# Side-chain preferences at an antibody interface with the WRN-1 HRDC domain

The target is the HRDC domain of the ATP-dependent helicase WRN-1 from Caenorhabditis elegans: PEKIDQLRSRLDDIRVGIANMHEVAPFQIVSNTVLDCFANLRPTSASNLEMIDGMSAQQKSRYGKRFVDCVVQFSKETGIA

The starting binder is an antibody Fv: VH: QVQLQESGPGLVKPSETLSLTCTVSGFSVSDDDWHWVRQAPGKGLEWLGVILTNGGTLYNTPFTSRLTISVDTSKNQFSLKLSSVTAADTAVYYCARLDTKRSTHWGQGTLVTVSS VL: EIVLTQSPDFQSVTPKEKVTITCRASQSVYKFLHWYQQKPDQSPKLLIKHASTLVSGIPSRFSGSGSGTDFTLTINSLEAEDAATYYCQQDYTDVITFGQGTKLEIK

Predicted starting complex, target first:
């Protein structure tokens, strides 16, 4: 629970960075619901992105790897599967 | 040049549904996110919601049970339905593109009065 | 959820003077804060995006600064046409919010 909140915060920081770079609002990258799904489901590969509801094919292609990499790195640092 | 135009009834009875349409010219409604914002007479701006390019919607918290935003790609329009209206819903309603990367565009606004 | 509080609510200002309007967010919105101008019976017009970027076509006397929770809109030499209501707006969260507005009048 506390570690899921920490992961969720990191995912948000990734979204903020992407949104800043593209000069768009964070919800235009992915919604909060999508980030909640990433934190709870923790996909570890691009093929697992199918489990994330609310991402278009374009969003998965453009941003999916950044969020998956965050999950993978967090799991290595904290031991969560 | 992108232009937005609101249309719909200016008078709605309490408890009924407020229904507005925004016609988009000069840009495909499929290719951006589209917002509704309202302003009660003499008051500030209140964001209602947005329909995203992926078809998803985000709604301001007080409106989640009453608000529906939808798109009609064949007419290049997007629409607002707000159910169970009261006098508190009397406002000027704007449709808008709030895209800071491309450009922002607002309709001229349409006053909707909720009254018997 | 994020409340934007502007200050002052109202200001009467002499032409050519410097005007400062502040916007405080109830939690950090990073730089996802924008400033609009609205004249009576008109739609809002975007002036400043992402806290400090001047929108094309807006006079250079307008500027913005800040990040996080504290933001400022500055008009360096006020002109009569600047009489309007000014709003800050954030789009950091999935629920967009506006400040309550600051009305400027010209003496």
């Amino acid at each position: 629970p506390e570690k899921i909140d920490q992961l969720r915060s990191r995912l948000d920081d990734i979204r903020v960075g992407i949104a800043n770079m593209h000069e768009v609002a964070p919800f235009q990258i992915v919604s909060n619901t999508v980030l909640d799904c990433f934190a709870n489901l923790r996909p570890t590969s691009a093929s697992n992105l199918e489990m994330i509801d609310g991402m278009s094919a374009q969003q998965k292609s453009r941003y999916g790897k950044r969020f998956v990499d965050c999950v993978v790195q967090f799991s290595k640092e904290t031991g969560i599967a | 040049q992108v232009q937005l135009q609101e249309s719909g009834p200016g008078l709605v009875k309490p408890s009924e549904t407020l229904s507005l349409t925004c016609t988009v010219s000069g840009f495909s409604v499929s290719d951006d996110d589209w917002h509704w914002v309202r302003q009660a007479p003499g008051k500030g701006l209140e964001w209602l919601g947005v329909i995203l390019t992926n078809g998803g919607t985000l709604y301001n918290t007080p409106f989640t049970s009453r608000l529906t935003i939808s798109v009609d790609t064949s007419k290049n329009q997007f629409s607002l339905k707000l159910s169970s209206v009261t006098a508190a819903d009397t406002a000027v309603y704007y449709c808008a593109r709030l895209d800071t990367k491309r450009s922002t565009h607002w309709g001229q606004g349409t006053l909707v009065t909720v009254s018997s | 959820e994020i409340v934007l509080t502007q200050s002052p609510d109202f200001q009467s200002v002499t032409p050519k003077e410097k005007v400062t309007i502040t916007c405080r967010a109830s939690q950090s919105v990073y730089k996802f804060l924008h400033w609009y101008q609205q004249k009576p019976d008109q739609s809002p017009k975007l002036l400043i995006k992402h806290a400090s970027t001047l929108v094309s076509g807006i006079p250079s006397r307008f500027s913005g600064s800040g990040s996080g929770t504290d933001f400022t809109l500055t008009i360096n030499s006020l002109e009569a046409e600047d009489a309007a209501t000014y709003y800050c707006q954030q789009d950091y969260t999935d629920v967009i919010t506006f400040g309550q507005g600051t009305k400027l009048e010209i003496k």

Heavy- and light-chain residues carry the prefixes H: and L:, and target residues carry none. Numbering is sequential along each chain and follows no antibody scheme. All structures and effects on binding are computed, not measured.

The site is a largely helical surface crossed by the loop from Glu23 to Ala25. In the starting model, H:Leu52, H:Leu58 and L:Ile96 gather around Phe27. L:Phe32 covers Val16, Ala19 and Pro26, and L:Tyr30 also meets Val16. Along the loop, L:His50 lies against Glu23, H:Lys101 against Val24 and L:Asp91 against Ala25. Hydrogen bonds join H:Asp33 to Gln28, L:Tyr92 to Asp12, H:Thr100 to the Glu23 backbone and L:Asp94 to the Asn32 backbone.

Each candidate is built on, and compared with, the best sequence so far, called the working design.

## CDR-H2 and CDR-H3

The first candidate combines H:Leu58 to Lys with H:Lys101 to Tyr and ranks far lower than the starting design, which is retained. The substitutions put a charge where leucine met Phe27 and a bulky ring where lysine met Val24. Either could disturb the fit, but the model cannot place this binder reliably, and the effects cannot be separated.

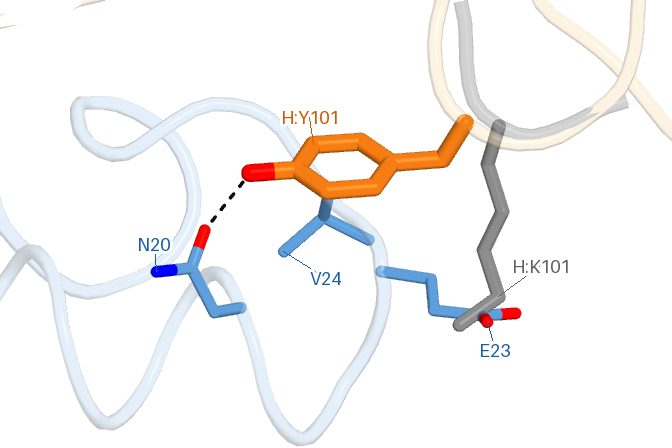
H:Lys101 to Tyr near Asn20, Glu23 and Val24, with the earlier binder superposed on the new pose, the old side chain in gray, the new in orange and target residues in blue. Throughout, dashed lines are the polar contacts of just the one model drawn; the description keeps to bonds found in a majority of the models.

H:Arg102 to Asn leaves the ranking about level and is not adopted. Neither side chain holds a steady contact with the target. Elsewhere, H:Asp33 gains packing against Gln28, while H:Thr100 loses its bond to Glu23 and H:Lys101 leaves Val24. These shifts may offset one another or simply matter little.

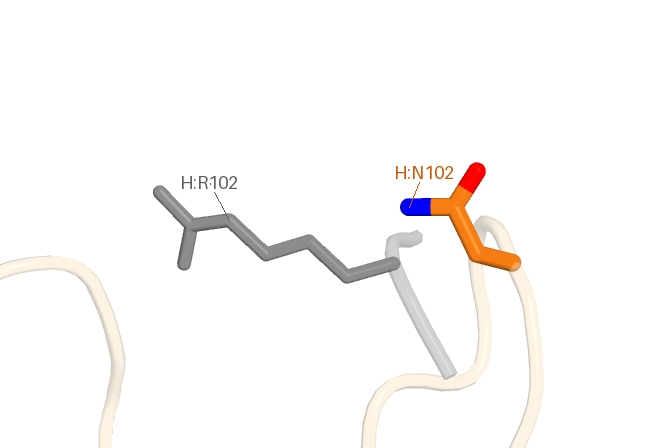
H:Arg102 to Asn, with no target residue near enough to be shown.

With H:Leu58 to Val and H:Lys101 to Leu, the next candidate underperforms severely in silico and is set aside. No trustworthy pose emerges. Valine has less reach toward Phe27, and leucine replaces the flexible, charged side chain beside Val24 with a branched one. Hydrophobicity alone therefore seems insufficient here, although the responsible position is unknown.

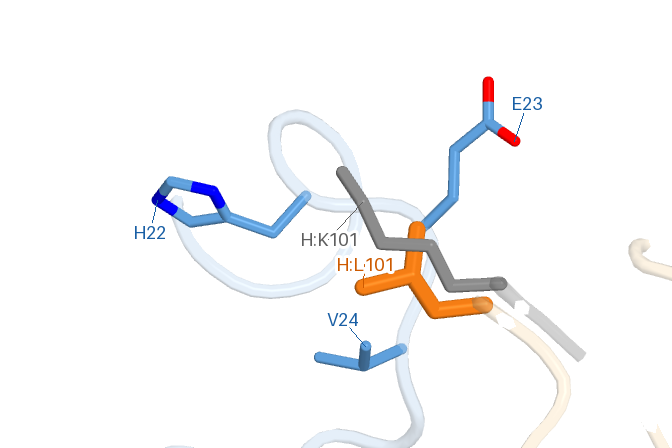
H:Lys101 to Leu, shown with His22, Glu23 and Val24.

## CDR-L3

L:Asp94 to Glu ranks higher and becomes the working design. Aspartate rests against Asn32 and hydrogen-bonds to its backbone. Glutamate preserves these interactions, adds a hydrogen bond to the Asn32 side chain and reaches Phe27. Since the charge is unchanged, the gain probably comes from the extra methylene, which lets the residue serve a polar partner while lying against an aromatic ring.

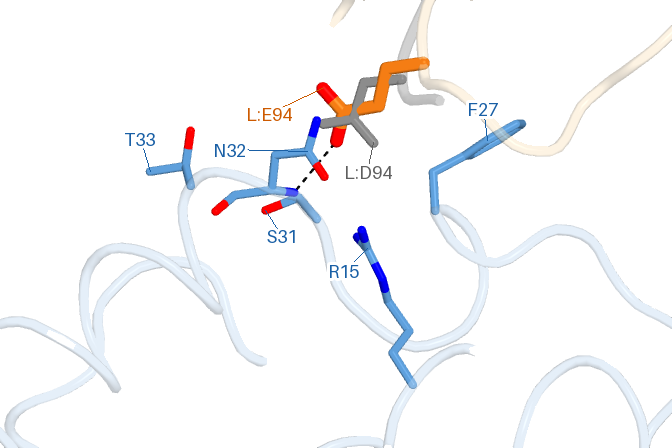
L:Asp94 to Glu among Arg15, Phe27, Ser31, Asn32 and Thr33.

By the model, L:Tyr92 to Lys makes the Fv slightly more likely to bind, and the substitution is carried forward. In the working design that carries L:Glu94, the tyrosine rests on Pro26. Lysine instead forms a salt bridge with Asp12. Gaining a charge pair at the expense of ring packing may explain why the benefit is small.

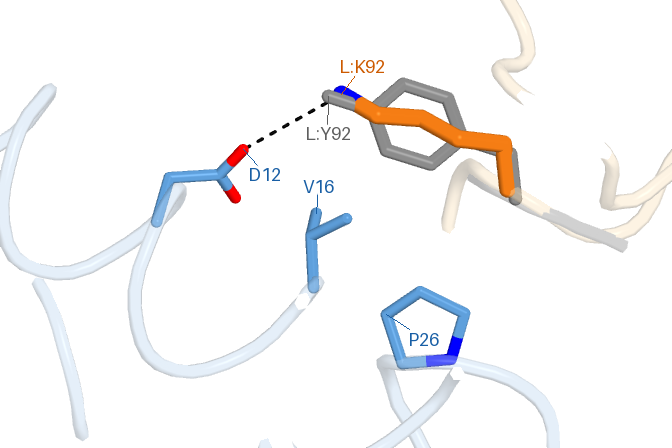
L:Tyr92 to Lys beside Asp12, Val16 and Pro26.

At the same position, L:Lys92 to Leu ranks lower, so lysine stays. The salt bridge to Asp12 disappears, and leucine only grazes Val16 and Pro26, apparently too little to compensate. H:Lys101 also comes close to Arg62, a potentially repulsive meeting of positive charges.

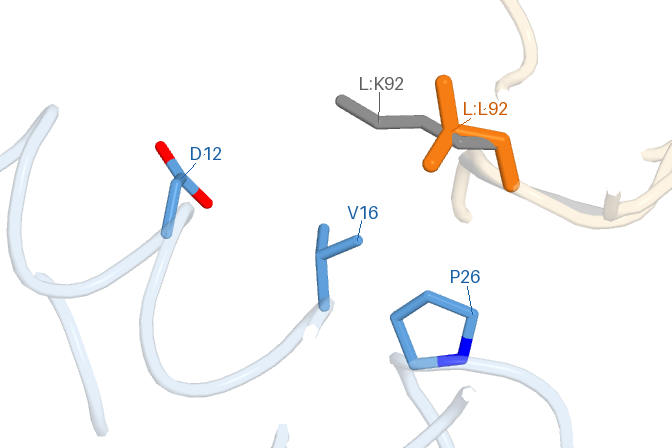
L:Lys92 to Leu beside Asp12, Val16 and Pro26.

## CDR-H3 and the surrounding loops

H:Lys101 to Arg underperforms the working design in silico and is discarded. Arginine still lies against Val24, but its charge sits near Arg62. L:Phe32 gains contact with Val24 and L:His50 with Asn20, yet the links from H:Asp33 to Gln28, H:Leu58 to Phe27 and L:Lys92 to Asp12 are lost. Repulsion and a larger head group may shift the whole Fv, so that even a conservative substitution acts at a distance.

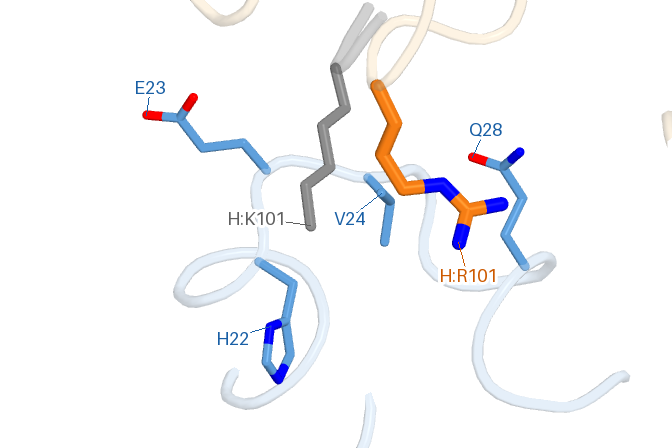
H:Lys101 to Arg, shown with His22, Glu23, Val24 and Gln28.

The ranking is essentially unchanged by H:Asp32 to Ser, and the working design stands. Neither residue engages the target consistently, which suggests that this negative charge contributes little to recognition.

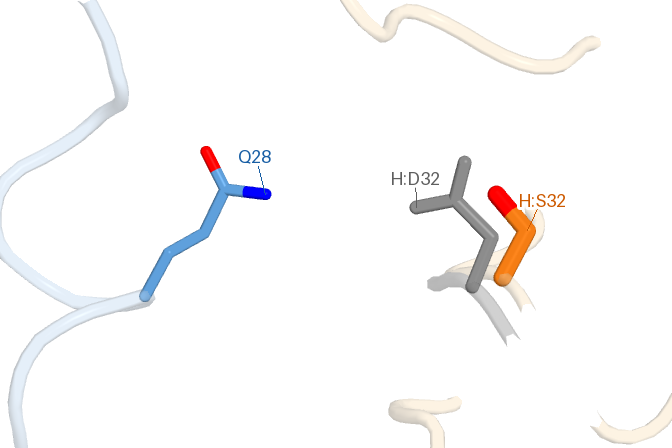
H:Asp32 to Ser, with Gln28 of the target.

Pairing H:Lys101 to Ala with L:Tyr30 to Arg gives a candidate that the model finds less likely to bind, and neither substitution is kept. Alanine gives up the packing against Val24, although its backbone hydrogen-bonds to that of Glu23. Arginine only brushes Val16, where the tyrosine ring sat, and the salt bridge from L:Lys92 to Asp12 is lost. Poorer coverage of the valines is a plausible cause, but neither substitution can be singled out.

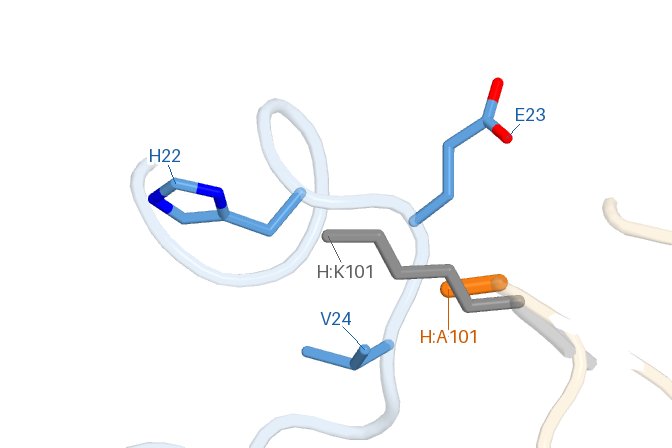
H:Lys101 to Ala next to His22, Glu23 and Val24.

Together, L:Lys92 to His and L:Glu94 to Ile rank far lower and are dropped. The pose is too uncertain for new contacts to be read. Histidine, being mostly neutral, is a poor replacement in the salt bridge to Asp12, and the isoleucine side chain cannot hydrogen-bond to Asn32. Losing either polar role, or both, could account for the result.

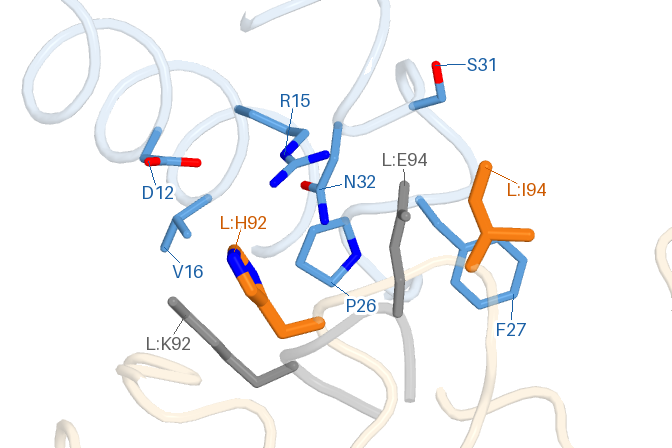
L:Glu94 to Ile and L:Lys92 to His, with Asp12, Pro26, Phe27, Asn32 and their neighbours.

## Contacts with Phe27, Glu23 and Gln28

H:Leu52 to Phe makes binding far less likely by the model, and leucine is retained. Leucine packs against Phe27, whereas the phenylalanine variant finds no dependable placement. Aromatic rings often pair well, but this space may be too tight for a larger, more rigid side chain. Because the substitution is made alone, the large drop can be assigned to this position.

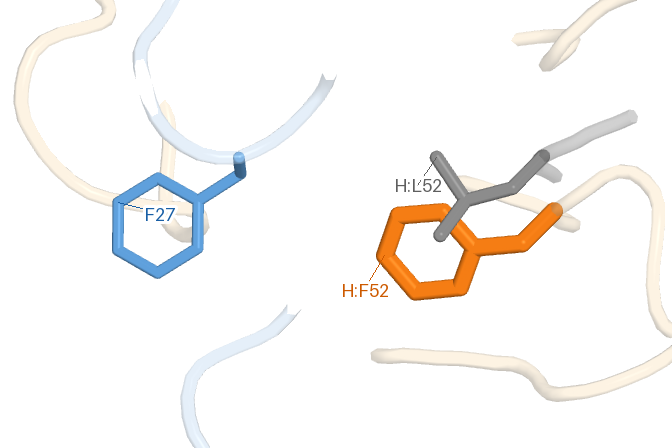
H:Leu52 to Phe, with Phe27 of the target.

The candidate bearing L:His50 to Asn ranks lower and is not taken further. Histidine lies against Glu23, which the smaller asparagine scarcely reaches. In addition, H:Asp33 loses its bond to Gln28, H:Leu58 leaves Phe27 and H:Lys101 approaches Arg62. The imidazole ring may thus help to set the orientation of the Fv over the target loop.

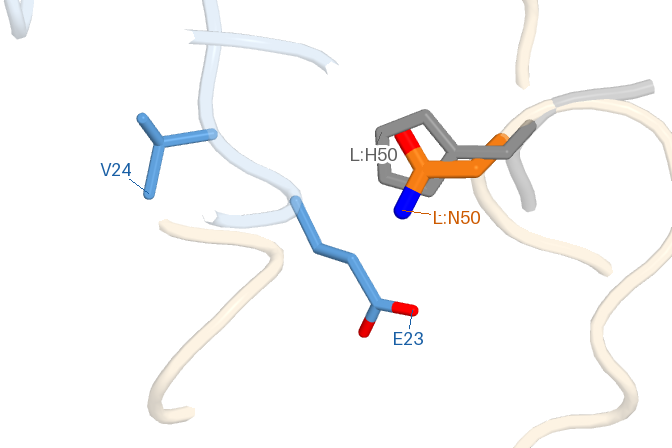
L:His50 to Asn beside Glu23 and Val24.

H:Asp33 to Tyr performs about as well in silico as the working design, which remains in place. The hydrogen bond to Gln28 gives way to packing against Phe27 and Gln28. H:Lys101 gains a salt bridge with Glu23 and L:Glu94 meets Ser31, but L:Glu94 and L:Ile96 both lose Phe27. The ring seems to redistribute contacts without a net benefit.

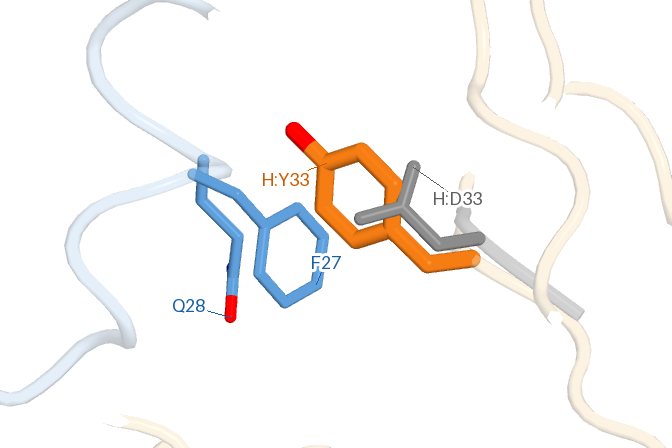
H:Asp33 to Tyr beside Phe27 and Gln28.

## CDR-H2 and CDR-L1

H:Asn54 to Leu, combined with L:Phe32 to Glu, underperforms by a wide margin in silico and is rejected. The model settles on no reliable complex. In the working design, H:Asn54 only skims Gly54, whereas L:Phe32 spans Val16, Ala19, Asn20 and Pro26. Placing a carboxylate on that largely nonpolar patch is a chemically plausible cause, although a contribution from the heavy-chain substitution cannot be excluded.

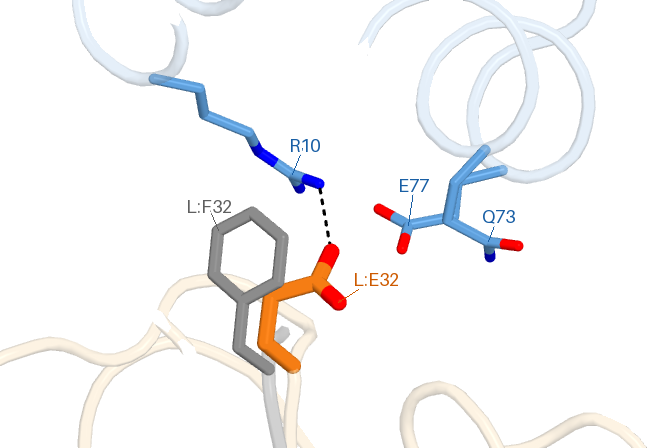
L:Phe32 to Glu, with the earlier binder superposed on the new pose and Arg10, Gln73 and Glu77 shown.

A candidate with H:Thr57 to Pro and L:Lys31 to Arg ranks slightly higher and becomes the working design. Neither H:Thr57 nor H:Pro57 makes a steady target contact. L:Arg31 lightly touches Asn20, where lysine had no stable partner. Meanwhile, L:His50 gains a hydrogen bond to the Glu23 backbone, and H:Leu58 comes away from Phe27. The benefit may be indirect, through loop shape or seating, and cannot be credited to either substitution alone.

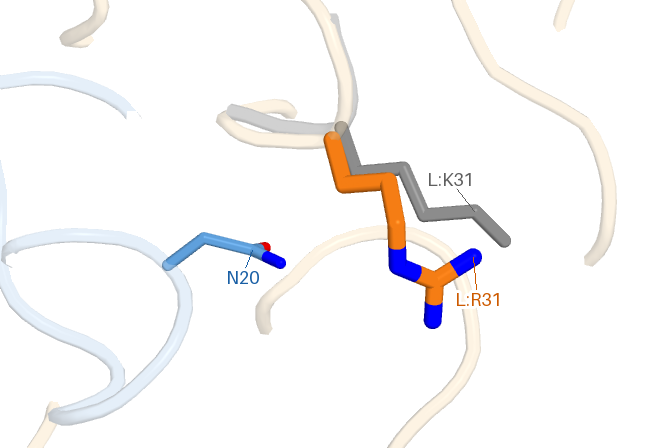
L:Lys31 to Arg near Asn20.

## The interface as a whole

The best design overall carries H:Thr57 to Pro, L:Lys31 to Arg, L:Tyr92 to Lys and L:Asp94 to Glu: VH: QVQLQESGPGLVKPSETLSLTCTVSGFSVSDDDWHWVRQAPGKGLEWLGVILTNGGPLYNTPFTSRLTISVDTSKNQFSLKLSSVTAADTAVYYCARLDTKRSTHWGQGTLVTVSS VL: EIVLTQSPDFQSVTPKEKVTITCRASQSVYRFLHWYQQKPDQSPKLLIKHASTLVSGIPSRFSGSGSGTDFTLTINSLEAEDAATYYCQQDKTEVITFGQGTKLEIK

It ranks far higher than the starting design, and its interface is predicted with moderate confidence.

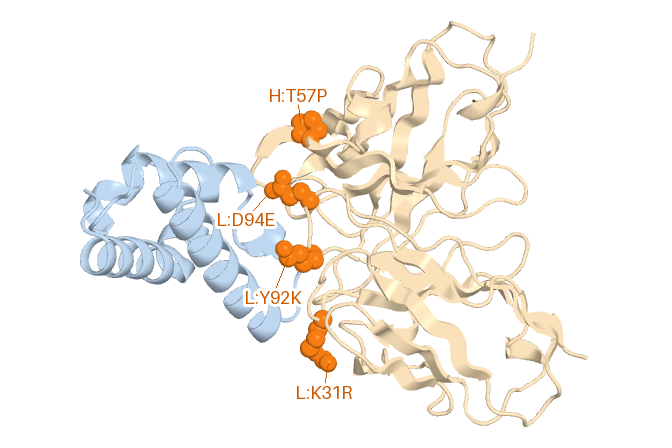
The final complex, with the target in pale blue, the binder in pale orange and side chains that differ from the start as orange spheres.

The predictions favor a binder that covers the nonpolar surface from Val16 to Phe27 and reaches the polar groups around it. At Phe27, they favor the aliphatic H:Leu52 over phenylalanine, with L:Ile96 alongside. The clearest gain comes from L:Glu94, which is long enough to meet Phe27 while hydrogen-bonding to Asn32. The rings of L:Tyr30 and L:Phe32 appear to suit the Val16 patch, although that evidence comes from paired substitutions.

Along the target loop, the model prefers histidine to asparagine at L:50 and lysine to arginine at H:101, while the untested H:Thr100 and L:Asp91 contact Glu23 and Ala25, respectively. At L:92, lysine is favored slightly over tyrosine and plainly over leucine, perhaps because Asp12 is near, though the salt bridge is not among the final model's steady contacts. H:32, H:33 and H:102 tolerate the replacements tried.

The predictions argue against extra bulk at H:52 and positive charge close to Arg62. More tentatively, they disfavor an acid on the Val16 patch, changing H:Leu58 and H:Lys101 together, and stripping CDR-L3 of its long, charged side chains.